# Changes to an antibody Fv modelled against a DUF2007 protein

The target is a DUF2007 domain-containing protein from Bacteroidota, and the sequence used may be one domain of it.

Target sequence: MKKDEDIVKIFTGSTITVNILKEELEEAGIPSLVKNDFEAGIVAGFAGGIPNLADLYVNESDKKRAEPFVKEISGTN

Starting heavy and light variable domains: VH: QVQLKESGPGLVAPSQSLSITCTVSGLPLTEINVNWVRQPPGKGLEWLGMISHLGNEYYNSTLKSRLSISKDNSKSQIFLKMNSLQTIDDARYYCVRLIIQVGELDYWGQGTLVTVSA VL: QAVVTQESALTTSPGETVTLTCRSSTGSVKDLHRANWVQEKPDHLFTGLIGAYSVRLPGVPARFSGSLIGDKAALTITGAQTEDEAIYFCALVRMFTWVFGGGTKLTVL

In silico complex, binder last:
Amino acid sequence: MKKDEDIVKIFTGSTITVNILKEELEEAGIPSLVKNDFEAGIVAGFAGGIPNLADLYVNESDKKRAEPFVKEISGTN
Amino acid sequence: QVQLKESGPGLVAPSQSLSITCTVSGLPLTEINVNWVRQPPGKGLEWLGMISHLGNEYYNSTLKSRLSISKDNSKSQIFLKMNSLQTIDDARYYCVRLIIQVGELDYWGQGTLVTVSA
Amino acid sequence: QAVVTQESALTTSPGETVTLTCRSSTGSVKDLHRANWVQEKPDHLFTGLIGAYSVRLPGVPARFSGSLIGDKAALTITGAQTEDEAIYFCALVRMFTWVFGGGTKLTVL
Repeated sequence: MKKDEDIVKIFTGSTITVNILKEELEEAGIPSLVKNDFEAGIVAGFAGGIPNLADLYVNESDKKRAEPFVKEISGTN
Repeated sequence: QVQLKESGPGLVAPSQSLSITCTVSGLPLTEINVNWVRQPPGKGLEWLGMISHLGNEYYNSTLKSRLSISKDNSKSQIFLKMNSLQTIDDARYYCVRLIIQVGELDYWGQGTLVTVSA
Repeated sequence: QAVVTQESALTTSPGETVTLTCRSSTGSVKDLHRANWVQEKPDHLFTGLIGAYSVRLPGVPARFSGSLIGDKAALTITGAQTEDEAIYFCALVRMFTWVFGGGTKLTVL
């Protein structure tokens, strides 16, 4: 039975950061999907432009393996 | 302003261990990812390893058996230890901050020179 | 482990546009998305320039730009200045590991 193609969102951030995370996950054997909502990140009142935001998804069965990557890239610099 | 400064022994005898300290000011160590990089005389750069803001350690696989990175958050110090030094380990050693979100080393220490001499 | 290849040396003149390149031995275009550029000036002074192949860091002069050209990452200096004489390193940066190129010595005459 089957059905375990359910995907879960594990990270939201700039397109640049999301693509870094995606490539690291794929190198580790974790398939991932970027949903690039370029215009969905517009925040009214911000000076200087429109944010480029994206969401990153993995298979639900891979969520735990992906968590260490997400924790490292989500931290403060 | 974030600043990093290396302090090391200068001269080390062959087969001995190297210990270098990186002192960080301007941010707590729980908010900074720090890498160790070296440059042999007249040569390019070699990444040695990283200790993340979470305290996780990552190493250059070719050097991993000889390297240990640790930190003391209360002293704002990060430590590099390397065992079994040989003359091929002559280099200037740097600690460098990583901005992991864009994959760039932005703040470099001025480096500390290590020479392995008989 | 990927090998990062750069020109060993390039010469340009003040006011000229020069392009430095960076190639991964794997030939993977996604490796190039991780390219970053670091400048070394005399007496071991290192400064980050470009991350994520194209993102200029704060304080870096606008004449520096990063891009992808074919199968290479590229650092372009538009209107080179004498102070740009330096060694430029490309690195392919993964979150937890790094590989540096050998560096390109840029001479501005």

The site comprises a glutamate-rich helical stretch from Ile16 to Glu27, another from Phe69 to Ile73, and a tail ending at Asn77. Numbering is sequential along each chain, and antibody residues are labelled heavy or light. All structures and binding effects here come from computation, with no measurement behind them. Each variant is built from, and compared with, the reference: the best design up to that point.

## Light arginine 94 to aspartate

Changing light arginine 94 to aspartate, in CDR-L3, sends computed binding sharply down. Light Arg94 forms a salt bridge with target Glu27 and rests against target Glu24, whereas the variant has no reliable placement on the target. A negative charge beside these glutamates probably replaces attraction with repulsion.

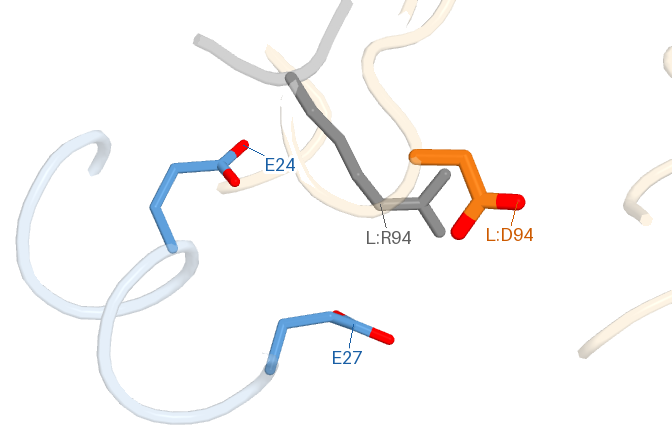
Light arginine 94 (gray) to aspartate (orange) near target Glu24 and Glu27 (blue), with the variant overlaid on the reference pose. In every panel, a dashed line is a polar contact in that particular model; the description keeps to bonds found in a majority of the models.

## Heavy asparagine 33 to leucine

With heavy asparagine 33 changed to leucine in CDR-H1, the variant scores far below the reference. The asparagine only grazes target Thr76, and the leucine variant cannot be positioned with confidence. So faint a contact does not explain the loss, though a nonpolar side chain may sit poorly beside the polar tail.

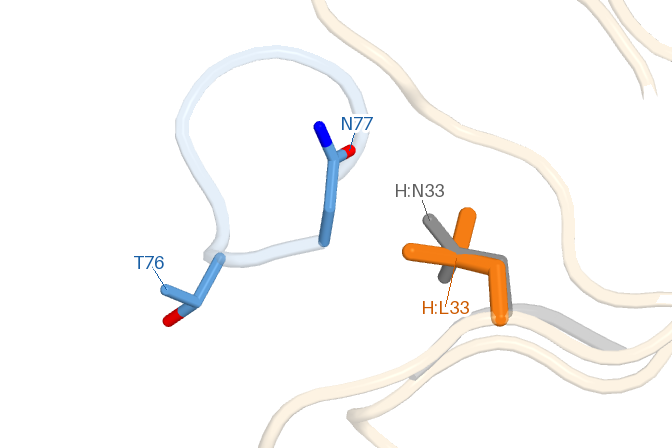
Heavy asparagine 33 to leucine near target Thr76 and Asn77, with the variant overlaid on the reference pose.

## Heavy tyrosine 58 to histidine

Heavy tyrosine 58 to histidine, in CDR-H2, leaves computed binding about level. The tyrosine hydrogen-bonds to target Glu72 and lies against it. Histidine makes no lasting contact, and heavy Ile100 also loses its packing on that glutamate. Heavy Ser52 and Asn56 bond to Glu72 as well, which may make the tyrosine dispensable. The change is not kept.

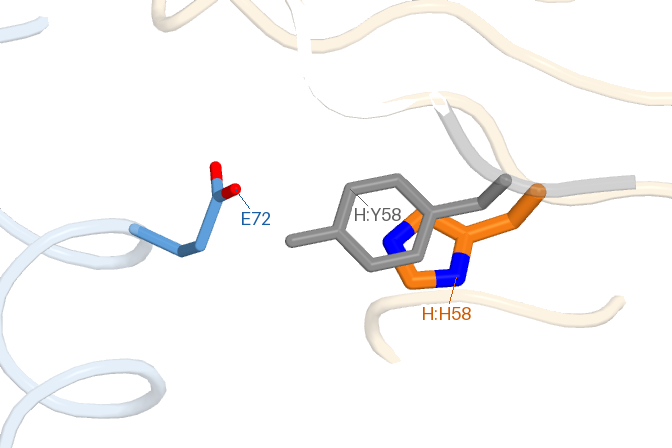
Heavy tyrosine 58 to histidine beside target Glu72.

## Heavy serine 52 to aspartate and heavy tyrosine 58 to phenylalanine

The variant combining heavy serine 52 to aspartate with heavy tyrosine 58 to phenylalanine is expected to be a much weaker binder. Both original hydroxyls hydrogen-bond to target Glu72, and no dependable complex emerges after the changes. Since histidine is tolerated at heavy 58, repulsion between the aspartate and Glu72 is the likelier cause, although neither change is tested alone.

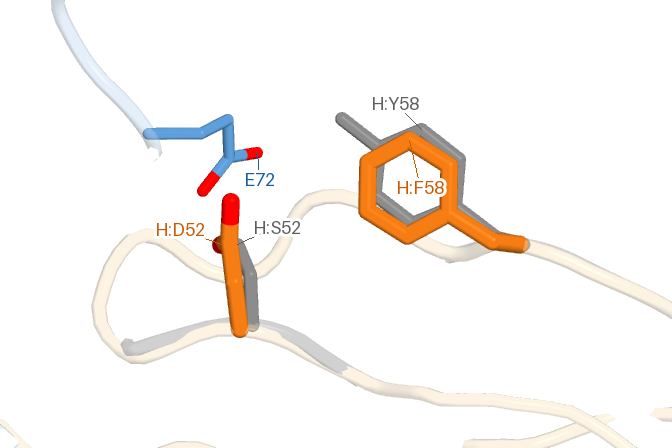
Heavy serine 52 to aspartate and heavy tyrosine 58 to phenylalanine near target Glu72, with the variant overlaid on the reference pose.

## Light valine 55 to tryptophan

Changing light valine 55 to tryptophan in CDR-L2 is computed to be roughly neutral. Valine scarcely reaches target Ile16, while the larger ring settles against it. This extra hydrophobic contact brings no evident benefit, and valine stays.

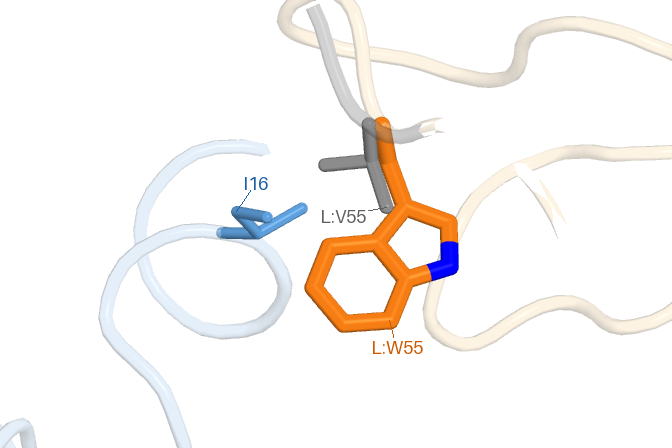
Light valine 55 to tryptophan beside target Ile16.

## Heavy histidine 53 to serine

Heavy histidine 53 to serine, in CDR-H2, is far inferior by the score. The histidine only brushes target Lys71, Glu72 and Thr76, yet with serine the binding arrangement becomes uncertain. The ring may fill space or support the loop in a way these marginal contacts do not reveal.

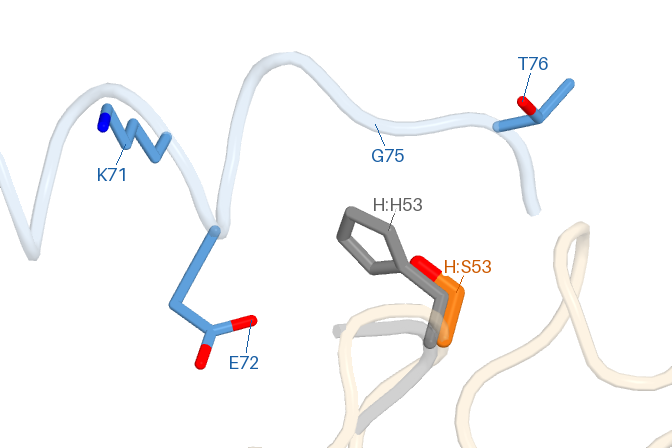
Heavy histidine 53 to serine near target Lys71, Glu72, Gly75 and Thr76, with the variant overlaid on the reference pose.

## Heavy glycine 103 to serine and light histidine 33 to arginine

Computed binding goes up when heavy glycine 103 becomes serine and light histidine 33 becomes arginine. In CDR-H3, the serine presses against target Ile20, which glycine hardly reaches. In CDR-L1, the arginine forms a salt bridge with target Glu23 in place of histidine's hydrogen bond and packing. Light Tyr53 also gains a hydrogen bond to the target Ile20 backbone and packing on Glu23.

A closer fit and better charge pairing are both plausible contributors, and their effects cannot be separated. This variant becomes the reference.

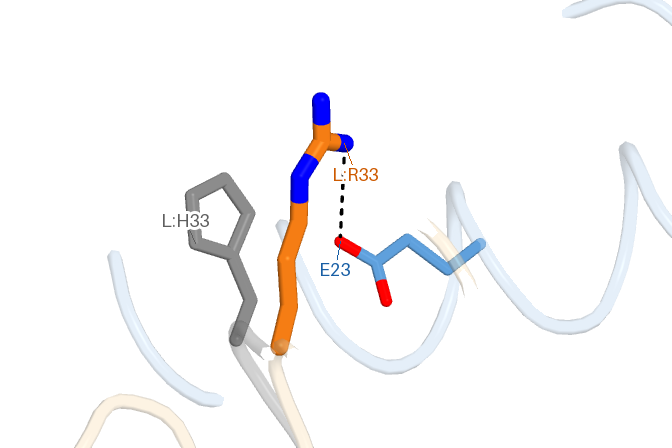
Light histidine 33 to arginine beside target Glu23.

## Heavy isoleucine 100 to valine

Shortening heavy isoleucine 100 to valine in CDR-H3 is computed to be unfavorable. Isoleucine lies against target Glu72 and Ile73, but valine reaches only Ile73. The missing carbon probably loosens the fit to this helix, despite added packing of heavy Leu27 on target Asn77.

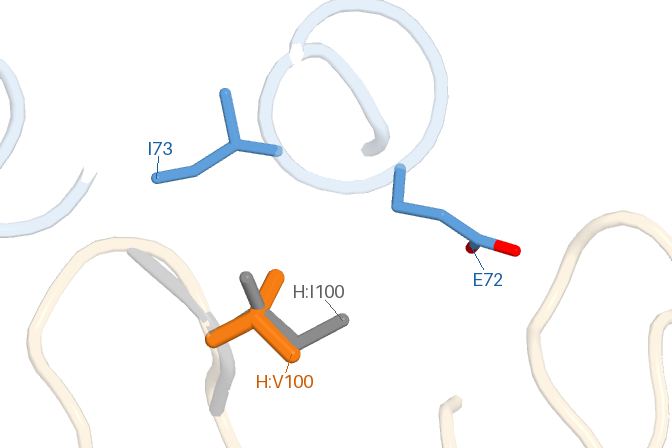
Heavy isoleucine 100 to valine beside target Glu72 and Ile73.

## Light tryptophan 98 to isoleucine

The change from light tryptophan 98 to isoleucine, in CDR-L3, scores above the reference. Neither side chain is in persistent contact with the target. Elsewhere, heavy Glu31 gains a hydrogen bond to target Asn77, and heavy Ile99 packs against that same residue. The effect therefore appears indirect, perhaps through the way the two chains seat their loops. The isoleucine is carried into the new reference.

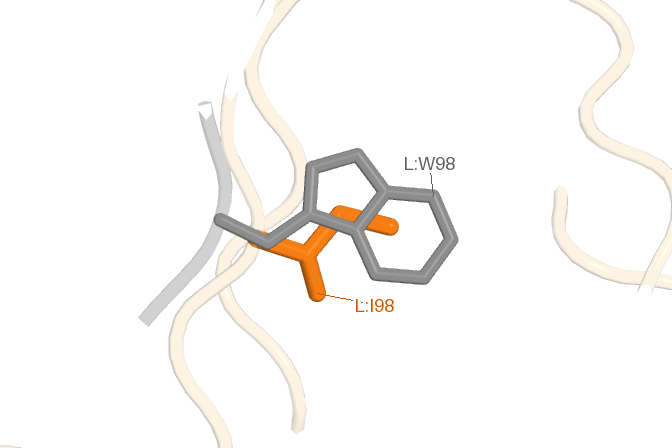
Light tryptophan 98 to isoleucine, with no target residue close enough to draw.

## Heavy serine 52 to threonine and light tyrosine 53 to histidine

Together, heavy serine 52 to threonine and light tyrosine 53 to histidine give a variant expected to be a weaker binder. Threonine keeps the hydrogen bond to target Glu72 and adds packing, but heavy Tyr58 loses its hold there and heavy Ile99 loses its hold on target Asn77. In CDR-L2, the tyrosine leans on target Ile16 and hydrogen-bonds to target Glu23, and the shorter histidine sustains neither contact. Crowding at one position or lost reach at the other could be responsible.

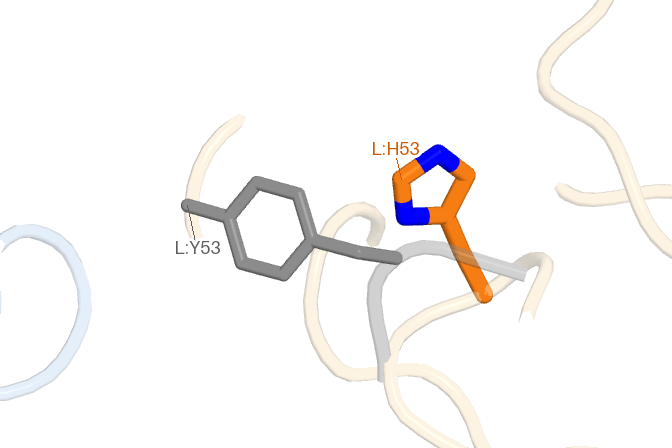
Light tyrosine 53 to histidine, with the reference overlaid on the variant's pose and no target residue close enough to draw.

## Heavy isoleucine 99 to threonine

Computed binding goes down with heavy isoleucine 99 to threonine, in CDR-H3. The smaller, more polar side chain gives up most of the packing on target Asn77. Heavy Glu31 loses a hydrogen bond to that residue, and heavy Gln101 loses its packing on target Thr17 and its bond to the Ile73 backbone.

Heavy His53 gains packing on target Glu72 and light Arg94 a salt bridge with target Glu24, but these evidently do not compensate. The isoleucine may help hold both loop and tail in place.

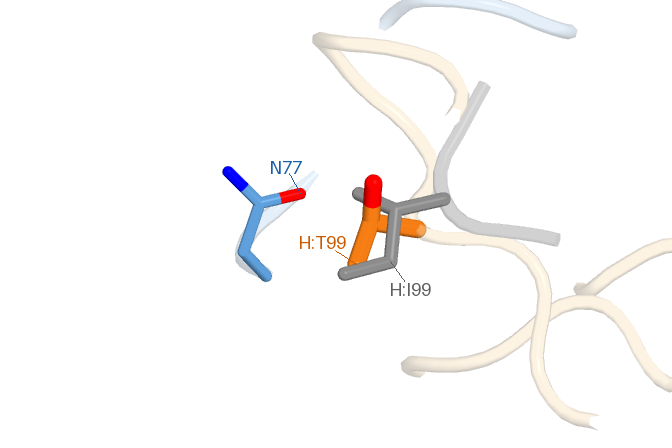
Heavy isoleucine 99 to threonine beside target Asn77.

## Heavy leucine 54 to histidine and light lysine 30 to histidine

Pairing heavy leucine 54 to histidine with light lysine 30 to histidine is computed to be strongly unfavorable. In CDR-H2, histidine preserves leucine's packing on target Lys71 and Glu72 and adds a hydrogen bond to the Lys71 backbone. In CDR-L1, lysine's salt bridge with target Glu26 gives way to a hydrogen bond and packing at Glu23.

Heavy His53 also loses a bond to the target Glu72 backbone, and heavy Ile99 its packing on target Asn77. Losing a positive charge beside the acidic helix may matter, but the pair does not isolate that effect.

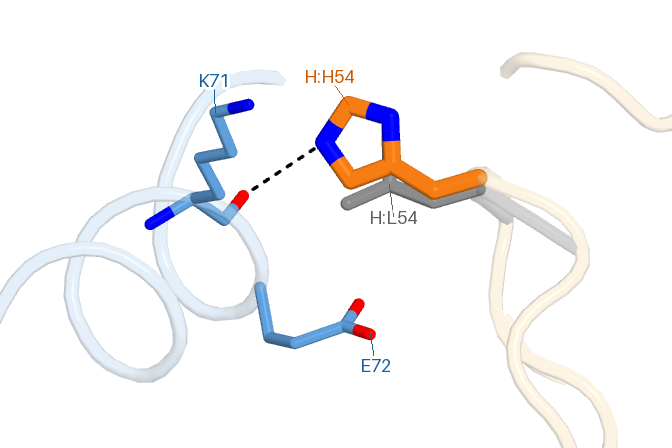
Heavy leucine 54 to histidine beside target Lys71 and Glu72.

## Heavy serine 103 to lysine and light arginine 94 to tryptophan

The variant with heavy serine 103 to lysine and light arginine 94 to tryptophan scores well below the reference, by a wide margin. The serine now only skims target Ile20, whereas lysine packs against Ile20 and Glu24 and forms a salt bridge with the latter. Tryptophan gives up arginine's salt bridge and packing at target Glu27, and light Arg34 loses its packing on Ile20. The aspartate result at light 94 also suggests that the arginine matters, although crowding by the lysine cannot be excluded.

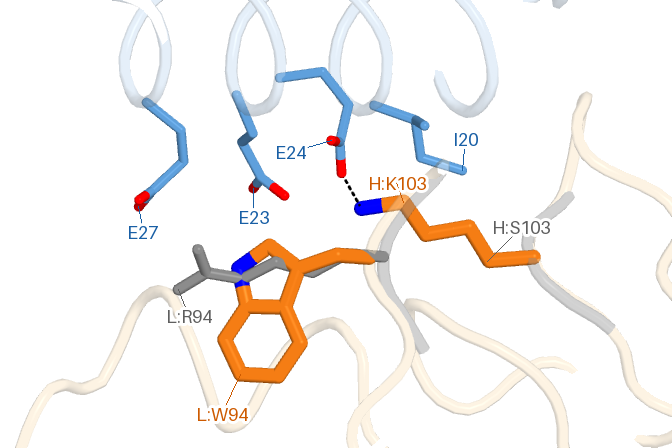
Heavy serine 103 to lysine and light arginine 94 to tryptophan near target Ile20, Glu23, Glu24 and Glu27.

## Heavy asparagine 56 to leucine

Heavy asparagine 56 to leucine, in CDR-H2, scores about even with the reference. Asparagine hydrogen-bonds to target Glu72, while leucine cannot and makes only glancing contact. As at heavy 58, the remaining partners of this glutamate seem sufficient. The change is not adopted.

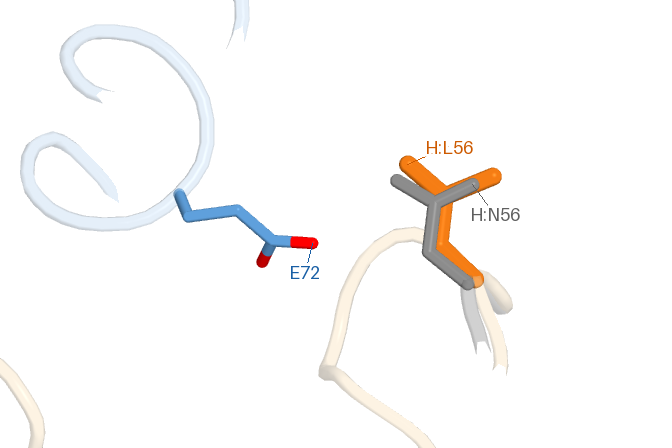
Heavy asparagine 56 to leucine beside target Glu72.

## Heavy serine 52 to proline and light tyrosine 53 to aspartate

Combining heavy serine 52 to proline with light tyrosine 53 to aspartate is inferior by the score. Proline rests on target Glu72 without serine's hydrogen bond. Aspartate loses tyrosine's bond to target Glu23 and most of its contact with Ile16, and brings negative charge toward an acidic helix.

Light Arg33 gains salt bridges with target Glu26 and Glu27. Heavy His53 trades its bond to the target Glu72 backbone for packing on Gly75, while heavy Glu31 and Ile99 lose contacts with target Asn77. Either change could account for the decline.

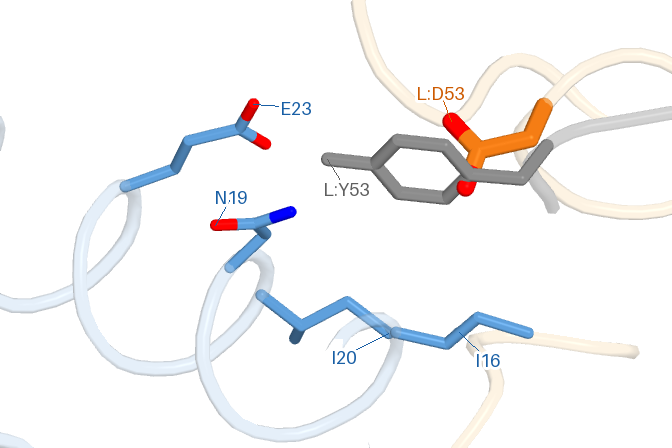
Light tyrosine 53 to aspartate near target Ile16, Asn19, Ile20 and Glu23.

## The resulting design

The best design carries heavy glycine 103 to serine, light histidine 33 to arginine and light tryptophan 98 to isoleucine. It is expected to be a much stronger binder than the starting antibody, and its modelled interface is of moderate confidence. None of the three new side chains is among its steady target contacts, so some of their benefit may be indirect.

Final sequences: VH: QVQLKESGPGLVAPSQSLSITCTVSGLPLTEINVNWVRQPPGKGLEWLGMISHLGNEYYNSTLKSRLSISKDNSKSQIFLKMNSLQTIDDARYYCVRLIIQVSELDYWGQGTLVTVSA VL: QAVVTQESALTTSPGETVTLTCRSSTGSVKDLRRANWVQEKPDHLFTGLIGAYSVRLPGVPARFSGSLIGDKAALTITGAQTEDEAIYFCALVRMFTIVFGGGTKLTVL

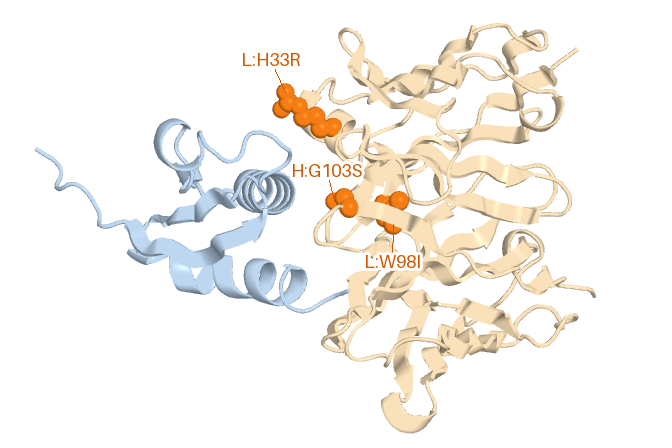
The final complex, with the target pale blue, the antibody pale orange and the side chains that differ from the start as orange spheres.

## What the predictions favor

Along the acidic helix, the predictions favor long, positively charged side chains: light Lys30 at target Glu26, light Arg34 at Glu23 and Glu24, and light Arg94 at Glu27. Light Tyr53 supplies a ring for target Ile16 and a hydroxyl for Glu23.

On the other helix, target Phe69, Lys71, Glu72 and Ile73 are covered by the hydrophobic light Met95 and Phe96 and heavy Leu54 and Ile100. A small hydrogen-bond donor at heavy 52 appears to suit Glu72, although serine is only ever replaced alongside another change. Heavy 56 and 58 each tolerate losing their bond to it.

Toward the tail, the modelled interface relies on heavy Ile99 for packing and on heavy Glu31, His53, Arg97 and Gln101 for hydrogen bonds, many of them to the target backbone.

The predictions argue against acidic residues facing the target's glutamates, removing the light chain's salt bridges, and shrinking heavy Ile99 or Ile100. They also disfavor leucine at heavy 33 and serine at heavy 53, where the original contacts look deceptively faint.